# Nanobody edits against a Desulfallaceae phage protein

The target was a phage protein from Desulfallaceae, possibly a single domain of it.

Target sequence: MAVVTLDRERNFQVTGETIERINDKYGSLEIAVQELKKLNIHAFITVVWALLAEDDPDLTFEGVARLLYARPDIMKQVDEAIVQAFSETNIVEE

Starting nanobody, numbered sequentially along the chain: QVQLQESGGGLVQPGGSLRLSCAASGTVFELLYMGWYRQAPGKERELVASIYLFAGTDYAESVEGRFTISRDNVKNTLYLQMNSLKPEDTAMYYCRDYLTNSWGQGTQVTVSS

A model of the two together, with the target as the first chain:
Amino acid sequence: MAVVTLDRERNFQVTGETIERINDKYGSLEIAVQELKKLNIHAFITVVWALLAEDDPDLTFEGVARLLYARPDIMKQVDEAIVQAFSETNIVEE
Amino acid sequence: QVQLQESGGGLVQPGGSLRLSCAASGTVFELLYMGWYRQAPGKERELVASIYLFAGTDYAESVEGRFTISRDNVKNTLYLQMNSLKPEDTAMYYCRDYLTNSWGQGTQVTVSS
Repeated sequence: MAVVTLDRERNFQVTGETIERINDKYGSLEIAVQELKKLNIHAFITVVWALLAEDDPDLTFEGVARLLYARPDIMKQVDEAIVQAFSETNIVEE
Repeated sequence: QVQLQESGGGLVQPGGSLRLSCAASGTVFELLYMGWYRQAPGKERELVASIYLFAGTDYAESVEGRFTISRDNVKNTLYLQMNSLKPEDTAMYYCRDYLTNSWGQGTQVTVSS
């Protein structure tokens, strides 16, 4: 579980809901990753939104966008939390 | 599973330049969050540079201003441009994929007169 202080301490974690949210927006995790490689901000916000599904299921995509825009200084911590959350779940499949 | 292969190392004189490459394939997360590390003889492996998505890049103080990390998403390749090389930069250089904690085999950089 990875923690980032945005408006409050927010827990980033990968759950089944995380994968479903990404699939709903992009069709697959693979497509979302290709958009992330292009530095697509919508894909980045989608991944953060998906990682916060357990922390706050009522938080909207737009709510996440506002949290990130309010703290442009936090992007390294957010990137690190994404890395920690995905590495903890052992999501790499064979 | 991520597969990483470094290249571009060699022997160079002080003040010279080299560009290291790291080709990645496999996992869906390849090249999202990457770093270059180096290990000199008798020392522990140390971080040289990291590249993130929107957080940009970060560098060890000893190389800042001289080294540049970048990636090419079309070629699926991570780079380390090394300028103004010093003997202290002599080391085996490794790329790392942070999401899978995977390492390449390394490429040797030797800076000597």

All structures and outcomes here were computed, and none came from a binding measurement.

## Tyrosine 98 to alanine

Changing tyrosine 98 to alanine in CDR3 left the nanobody far behind the starting design in the prediction. Tyr98 had only grazed the target's Val83, yet the variant could not be placed reliably. So light a contact does not explain the loss; the ring may have supported the nanobody's own loop.

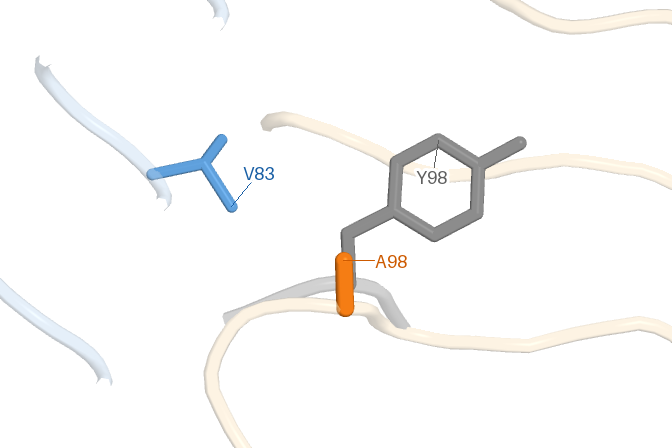
Tyrosine 98 to alanine near target Val83, with the variant overlaid on the earlier pose (old side chain gray, new orange, target residues blue). Each close-up shows one of several predicted models, with close polar atoms joined by dashes; the text goes by what most predictions agree on, which may be fewer bonds.

## Tyrosine 52 to glutamate

With tyrosine 52 changed to glutamate in CDR2, the variant was predicted to bind far more weakly than the start. The ring had rested against the target's Lys76 and Asp79, and no dependable pose replaced that arrangement. A negative charge near the target's Asp79 and Glu80 was probably unwelcome.

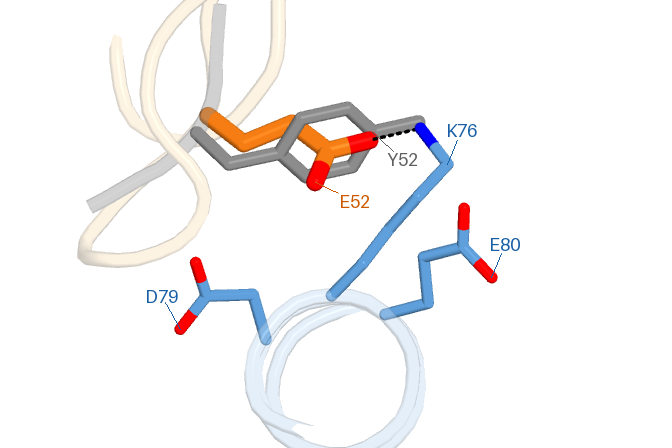
Tyrosine 52 to glutamate, with target Lys76, Asp79 and Glu80.

## Leucine 99 to alanine

The CDR3 edit of leucine 99 to alanine came out behind in the prediction. Leu99 had leaned on the target's Val83, whereas the variant's placement was uncertain. A methyl group was probably too small to cover this nonpolar surface.

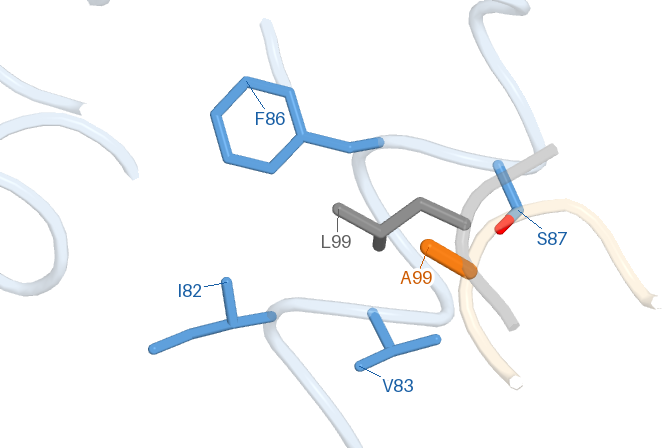
Leucine 99 to alanine, with target Ile82, Val83, Phe86 and Ser87.

## Tyrosine 33 to leucine and leucine 53 to tyrosine

Together, tyrosine 33 to leucine in CDR1 and leucine 53 to tyrosine in CDR2 gave much weaker predicted binding. Tyr33 had hydrogen-bonded to the target's Asp79 and lain against its Ile82 and Val83. Leu53 had touched target Leu36 and Leu39, while its backbone bonded to Asp79. The variant had no trustworthy pose, and either a lost hydroxyl or added bulk could have been responsible.

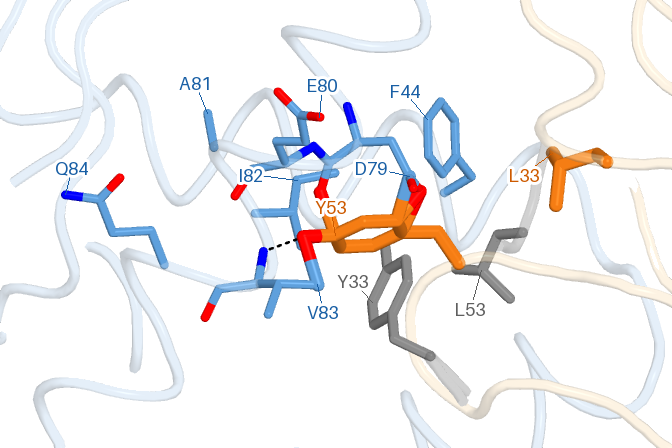
Tyrosine 33 to leucine and leucine 53 to tyrosine, with target Phe44 and Asp79 through Gln84.

## Tyrosine 33 to asparagine

Tyrosine 33 to asparagine was predicted to bind more weakly than the start. The model did not settle on a binding arrangement. Asparagine can form hydrogen bonds, but was presumably too short to reach the target's Asp79 while covering its Ile82 and Val83.

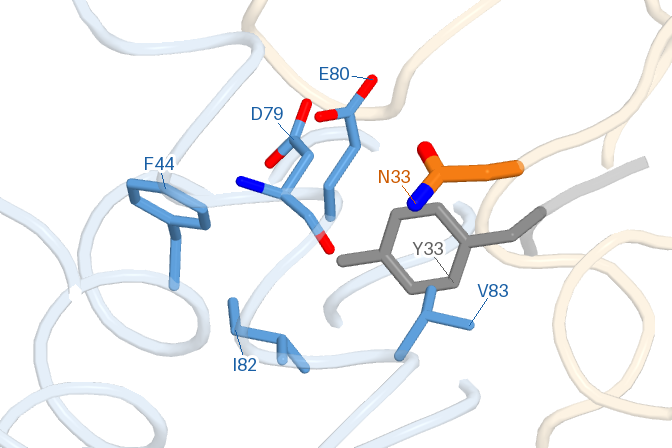
Tyrosine 33 to asparagine, with target Phe44, Asp79, Glu80, Ile82 and Val83.

## Tyrosine 52 to phenylalanine and alanine 55 to arginine

The CDR2 pair of tyrosine 52 to phenylalanine and alanine 55 to arginine fell behind in the prediction. Ala55 had sat against the target's Met75, Lys76 and Asp79, bonding to the last through its backbone. The new pose was unreliable. Arginine may have crowded that spot or repelled Lys76, though the missing hydroxyl of the nanobody's Tyr52 could also have mattered.

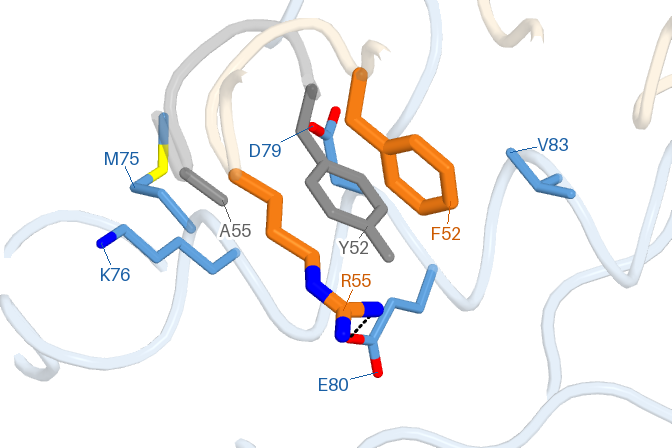
Tyrosine 52 to phenylalanine and alanine 55 to arginine, with target Met75, Lys76, Asp79, Glu80 and Val83.

## Tyrosine 33 to tryptophan

Predicted binding was weaker with tyrosine 33 changed to tryptophan, so the start remained the best design so far. No convincing pose emerged. Aromatic character alone seemed insufficient, perhaps because the larger ring could not reproduce tyrosine's hydrogen bond to the target's Asp79.

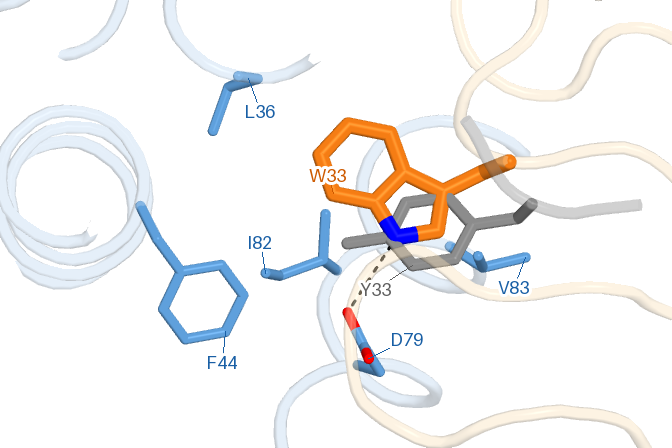
Tyrosine 33 to tryptophan, with target Leu36, Phe44, Asp79, Ile82 and Val83.

## Glutamate 30 to proline and leucine 99 to valine

Combining glutamate 30 to proline in CDR1 with leucine 99 to valine put the variant ahead in the prediction, and both edits were carried forward. Val99 kept the contact with the target's Val83 and added its Phe86 and Val92, suggesting a better nonpolar fit. Pro30, like the glutamate, only brushed target Lys37, and the nanobody's Val28 lost touch with target Val33. This comparison could not divide the credit.

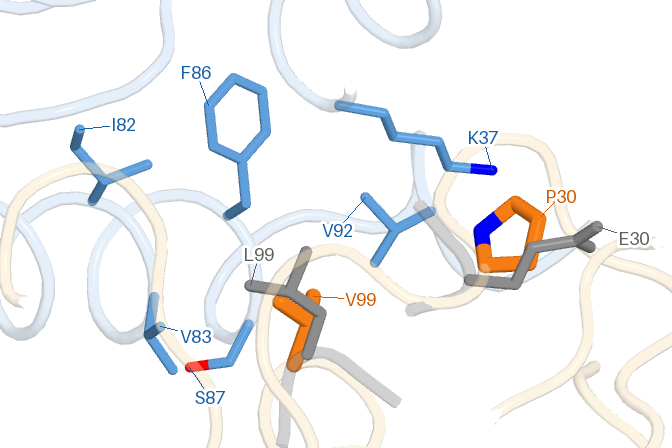
Glutamate 30 to proline and leucine 99 to valine, with target Lys37, Ile82, Val83, Phe86, Ser87 and Val92.

## Valine 28 to isoleucine

Valine 28 to isoleucine in CDR1 was predicted to bind more tightly and became the best design so far. Valine had by then touched only the target's Leu29; isoleucine also reached its Glu30 and Val92 and made a backbone-to-backbone hydrogen bond with Val92. The extra carbon may have helped secure that target loop, although the nanobody's Tyr52 lost contact with target Lys76.

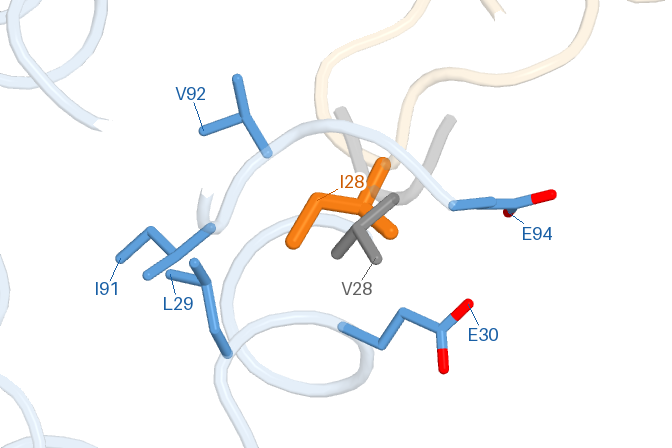
Valine 28 to isoleucine, with target Leu29, Glu30, Ile91, Val92 and Glu94.

## Tyrosine 33 to glutamine

Changing tyrosine 33 to glutamine came out behind the best design so far in the prediction. Gln33 lost the bond to the target's Asp79 and merely skimmed its Glu80 and Val83. The nanobody's Leu53 also lost its backbone bond to Asp79, and its Ile28 and Leu32 each gave up a contact. Although Tyr52 regained target Lys76 and bonded to target Glu80, this apparently could not compensate.

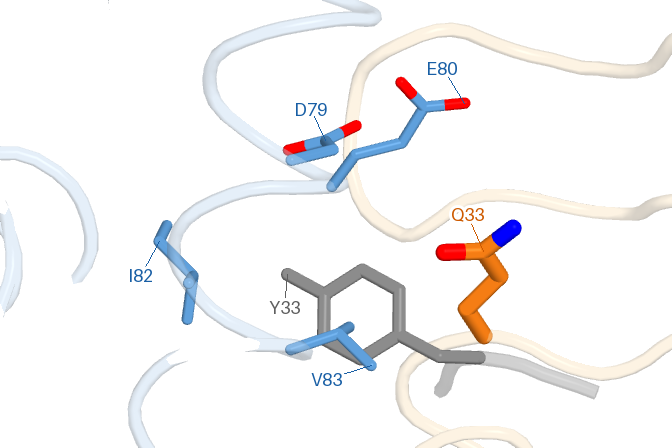
Tyrosine 33 to glutamine, with target Asp79, Glu80, Ile82 and Val83.

## Glycine 26 to leucine

The variant carrying glycine 26 to leucine in CDR1 was predicted to bind more weakly. Gly26 had formed a backbone-to-backbone hydrogen bond with the target's Glu94, whereas leucine made no lasting contact. That bond may have required a backbone shape most easily adopted by glycine.

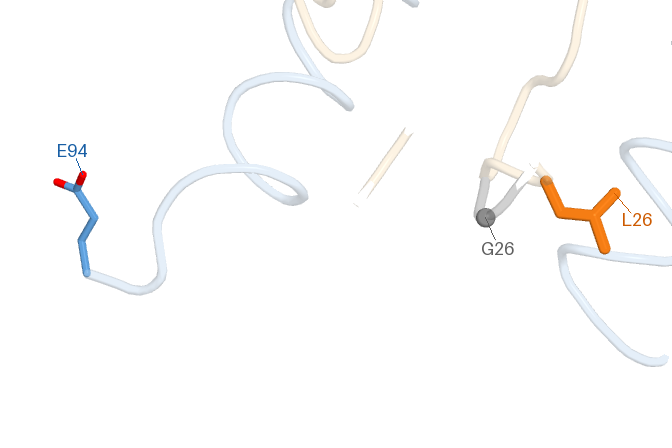
Glycine 26 to leucine, with target Glu94.

## Proline 30 to serine

Proline 30 to serine came out ahead in the prediction and was kept. Proline had rested against the target's Lys37, while serine hydrogen-bonded to it through the backbone. The nanobody's Ile28 gained target Val33, and its Tyr52 recovered target Lys76. Removing proline's ring, which restricts the backbone and leaves it no amide hydrogen, may have let CDR1 settle better.

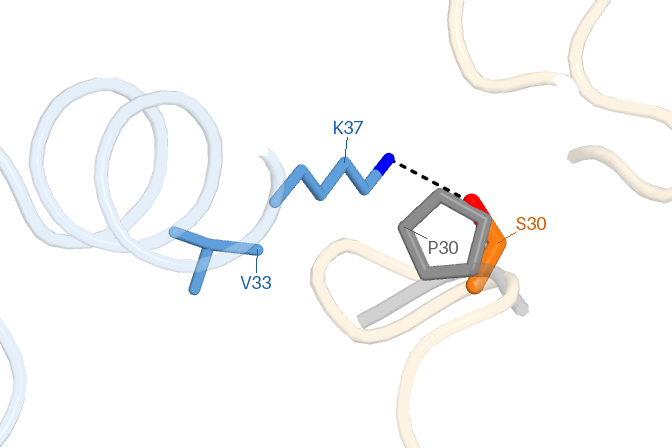
Proline 30 to serine, with target Val33 and Lys37.

## Valine 99 to leucine

Reverting valine 99 to leucine weakened predicted binding. Leucine held the target's Val83 but lost its Phe86 and Val92. The nanobody's Val2, Gly26 and Ile28 lost contacts with target Glu93, Glu94 and Val33, respectively, while its Ile28 bonded to target Lys37 and its Thr100 met target Val92. This single edit showed valine's own advantage, plausibly a compact shape that accommodated the target's terminal loop.

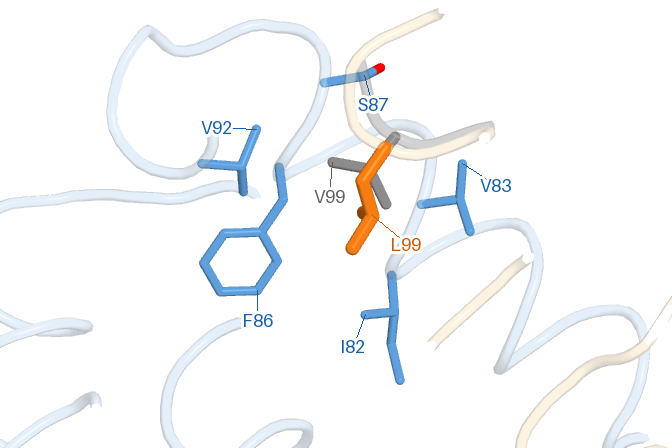
Valine 99 to leucine, with target Ile82, Val83, Phe86, Ser87 and Val92.

## Alanine 55 to aspartate and tyrosine 98 to phenylalanine

Alanine 55 to aspartate with tyrosine 98 to phenylalanine finished far behind in the prediction. The variant could not be positioned with confidence. Aspartate put a negative charge where the nanobody's backbone had bonded to the target's Asp79, a plausible conflict. However, Tyr98 had already proved sensitive to editing, so neither edit could be singled out.

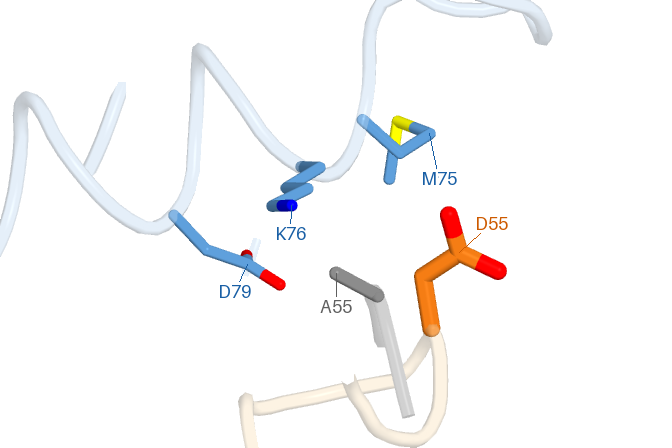
Alanine 55 to aspartate, with target Met75, Lys76 and Asp79.

## Leucine 53 to histidine

With leucine 53 changed to histidine, the nanobody was predicted to bind more weakly. His53 touched the target's Leu36 and bonded to its backbone, but lost target Leu39, Phe44 and the backbone bond to Asp79. The nanobody's Phe54 also lost target Leu39. A polar ring seemed to disturb CDR2's seating on this hydrophobic patch.

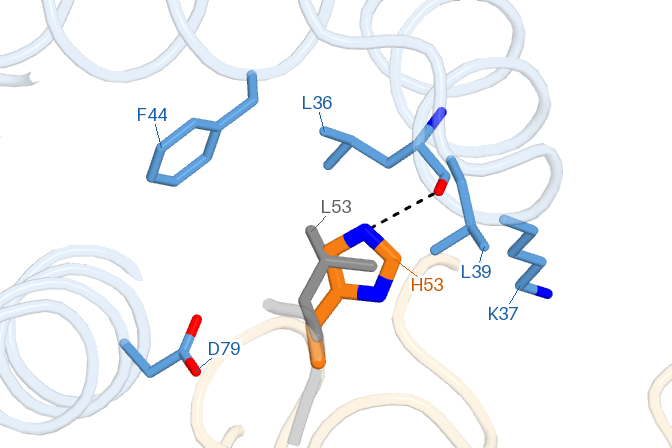
Leucine 53 to histidine, with target Leu36, Lys37, Leu39, Phe44 and Asp79.

## Aspartate 58 to glutamate

Aspartate 58 to glutamate in CDR2 came out about level in the prediction and was not adopted. Both acids formed a salt bridge with the target's Lys76, and glutamate also lay against it. The charge pairing seemed to tolerate either length.

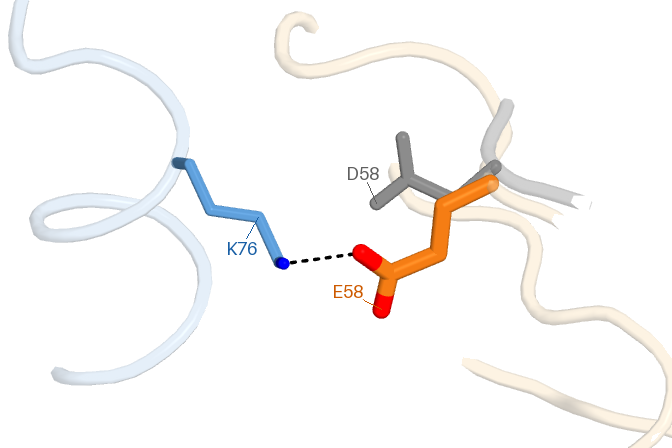
Aspartate 58 to glutamate, with target Lys76.

## Glycine 26 to asparagine and valine 99 to asparagine

Far weaker binding was predicted for glycine 26 to asparagine combined with valine 99 to asparagine. No credible pose remained. One edit risked the backbone bond to the target's Glu94, and the other brought a polar amide to its nonpolar Val83, Phe86 and Val92. Their separate costs were unknown.

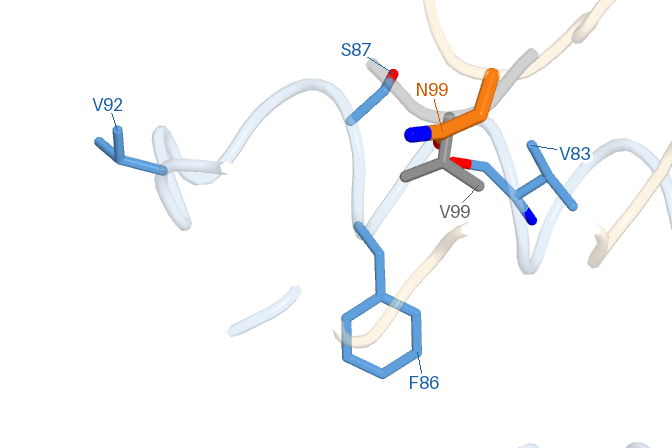
Valine 99 to asparagine, with target Val83, Phe86, Ser87 and Val92.

## Leucine 53 to valine

Leucine 53 to valine left predicted binding essentially unchanged, and leucine stayed. Valine lost contact with the target's Leu36, Leu39 and Phe44 but kept the backbone bond to its Asp79. Set beside histidine, this suggested that preserving the bond and the loop's seating mattered more than filling the patch.

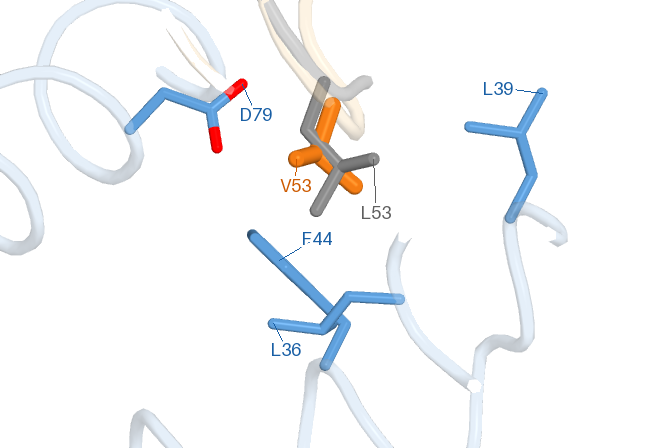
Leucine 53 to valine, with target Leu36, Leu39, Phe44 and Asp79.

## The final design and what the target wants

The best design overall carried valine 28 to isoleucine, glutamate 30 to serine (by way of proline) and leucine 99 to valine. It was predicted to bind far more tightly than the start, with a confidently modelled interface.

Final sequence: QVQLQESGGGLVQPGGSLRLSCAASGTIFSLLYMGWYRQAPGKERELVASIYLFAGTDYAESVEGRFTISRDNVKNTLYLQMNSLKPEDTAMYYCRDYVTNSWGQGTQVTVSS

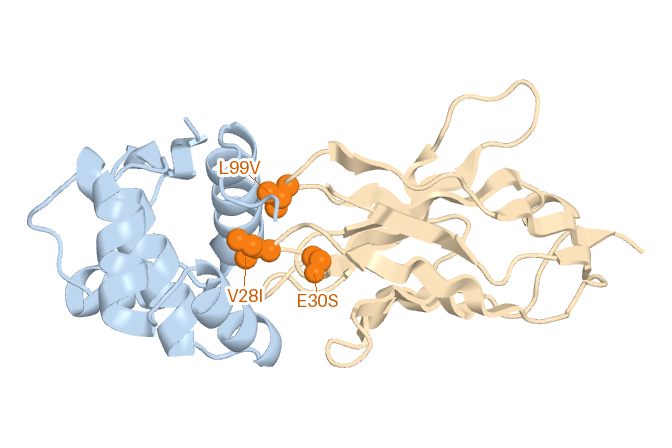
The final complex, with the target pale blue, the nanobody pale orange and side chains that differ from the start as orange spheres.

The predictions favored keeping the hydrogen bonds to the target's Asp79, made by the nanobody's Tyr33 and the backbones of its Leu53, Phe54 and Ala55. Tyrosine, which combines a hydroxyl with a nonpolar ring, did better than every replacement at position 33. Nearby, leucine or valine suited position 53, and either acid at 58 paired with target Lys76. The nanobody's Phe29 and Phe54 supplied hydrophobic contacts but were never edited.

Toward the target's Val92 and Glu94, the predictions favored glycine at nanobody position 26, isoleucine at 28 and valine at 99. Serine was preferred to proline at 30, beside target Lys37. Tyr52 and Tyr98 were best left alone, the latter despite its faint contact.

The predictions argued against glutamate at nanobody position 52, histidine at 53, leucine at 26, and alanine or leucine at 99. Charged residues at 55 and asparagine at 99 also looked risky, though they were tested only alongside other edits.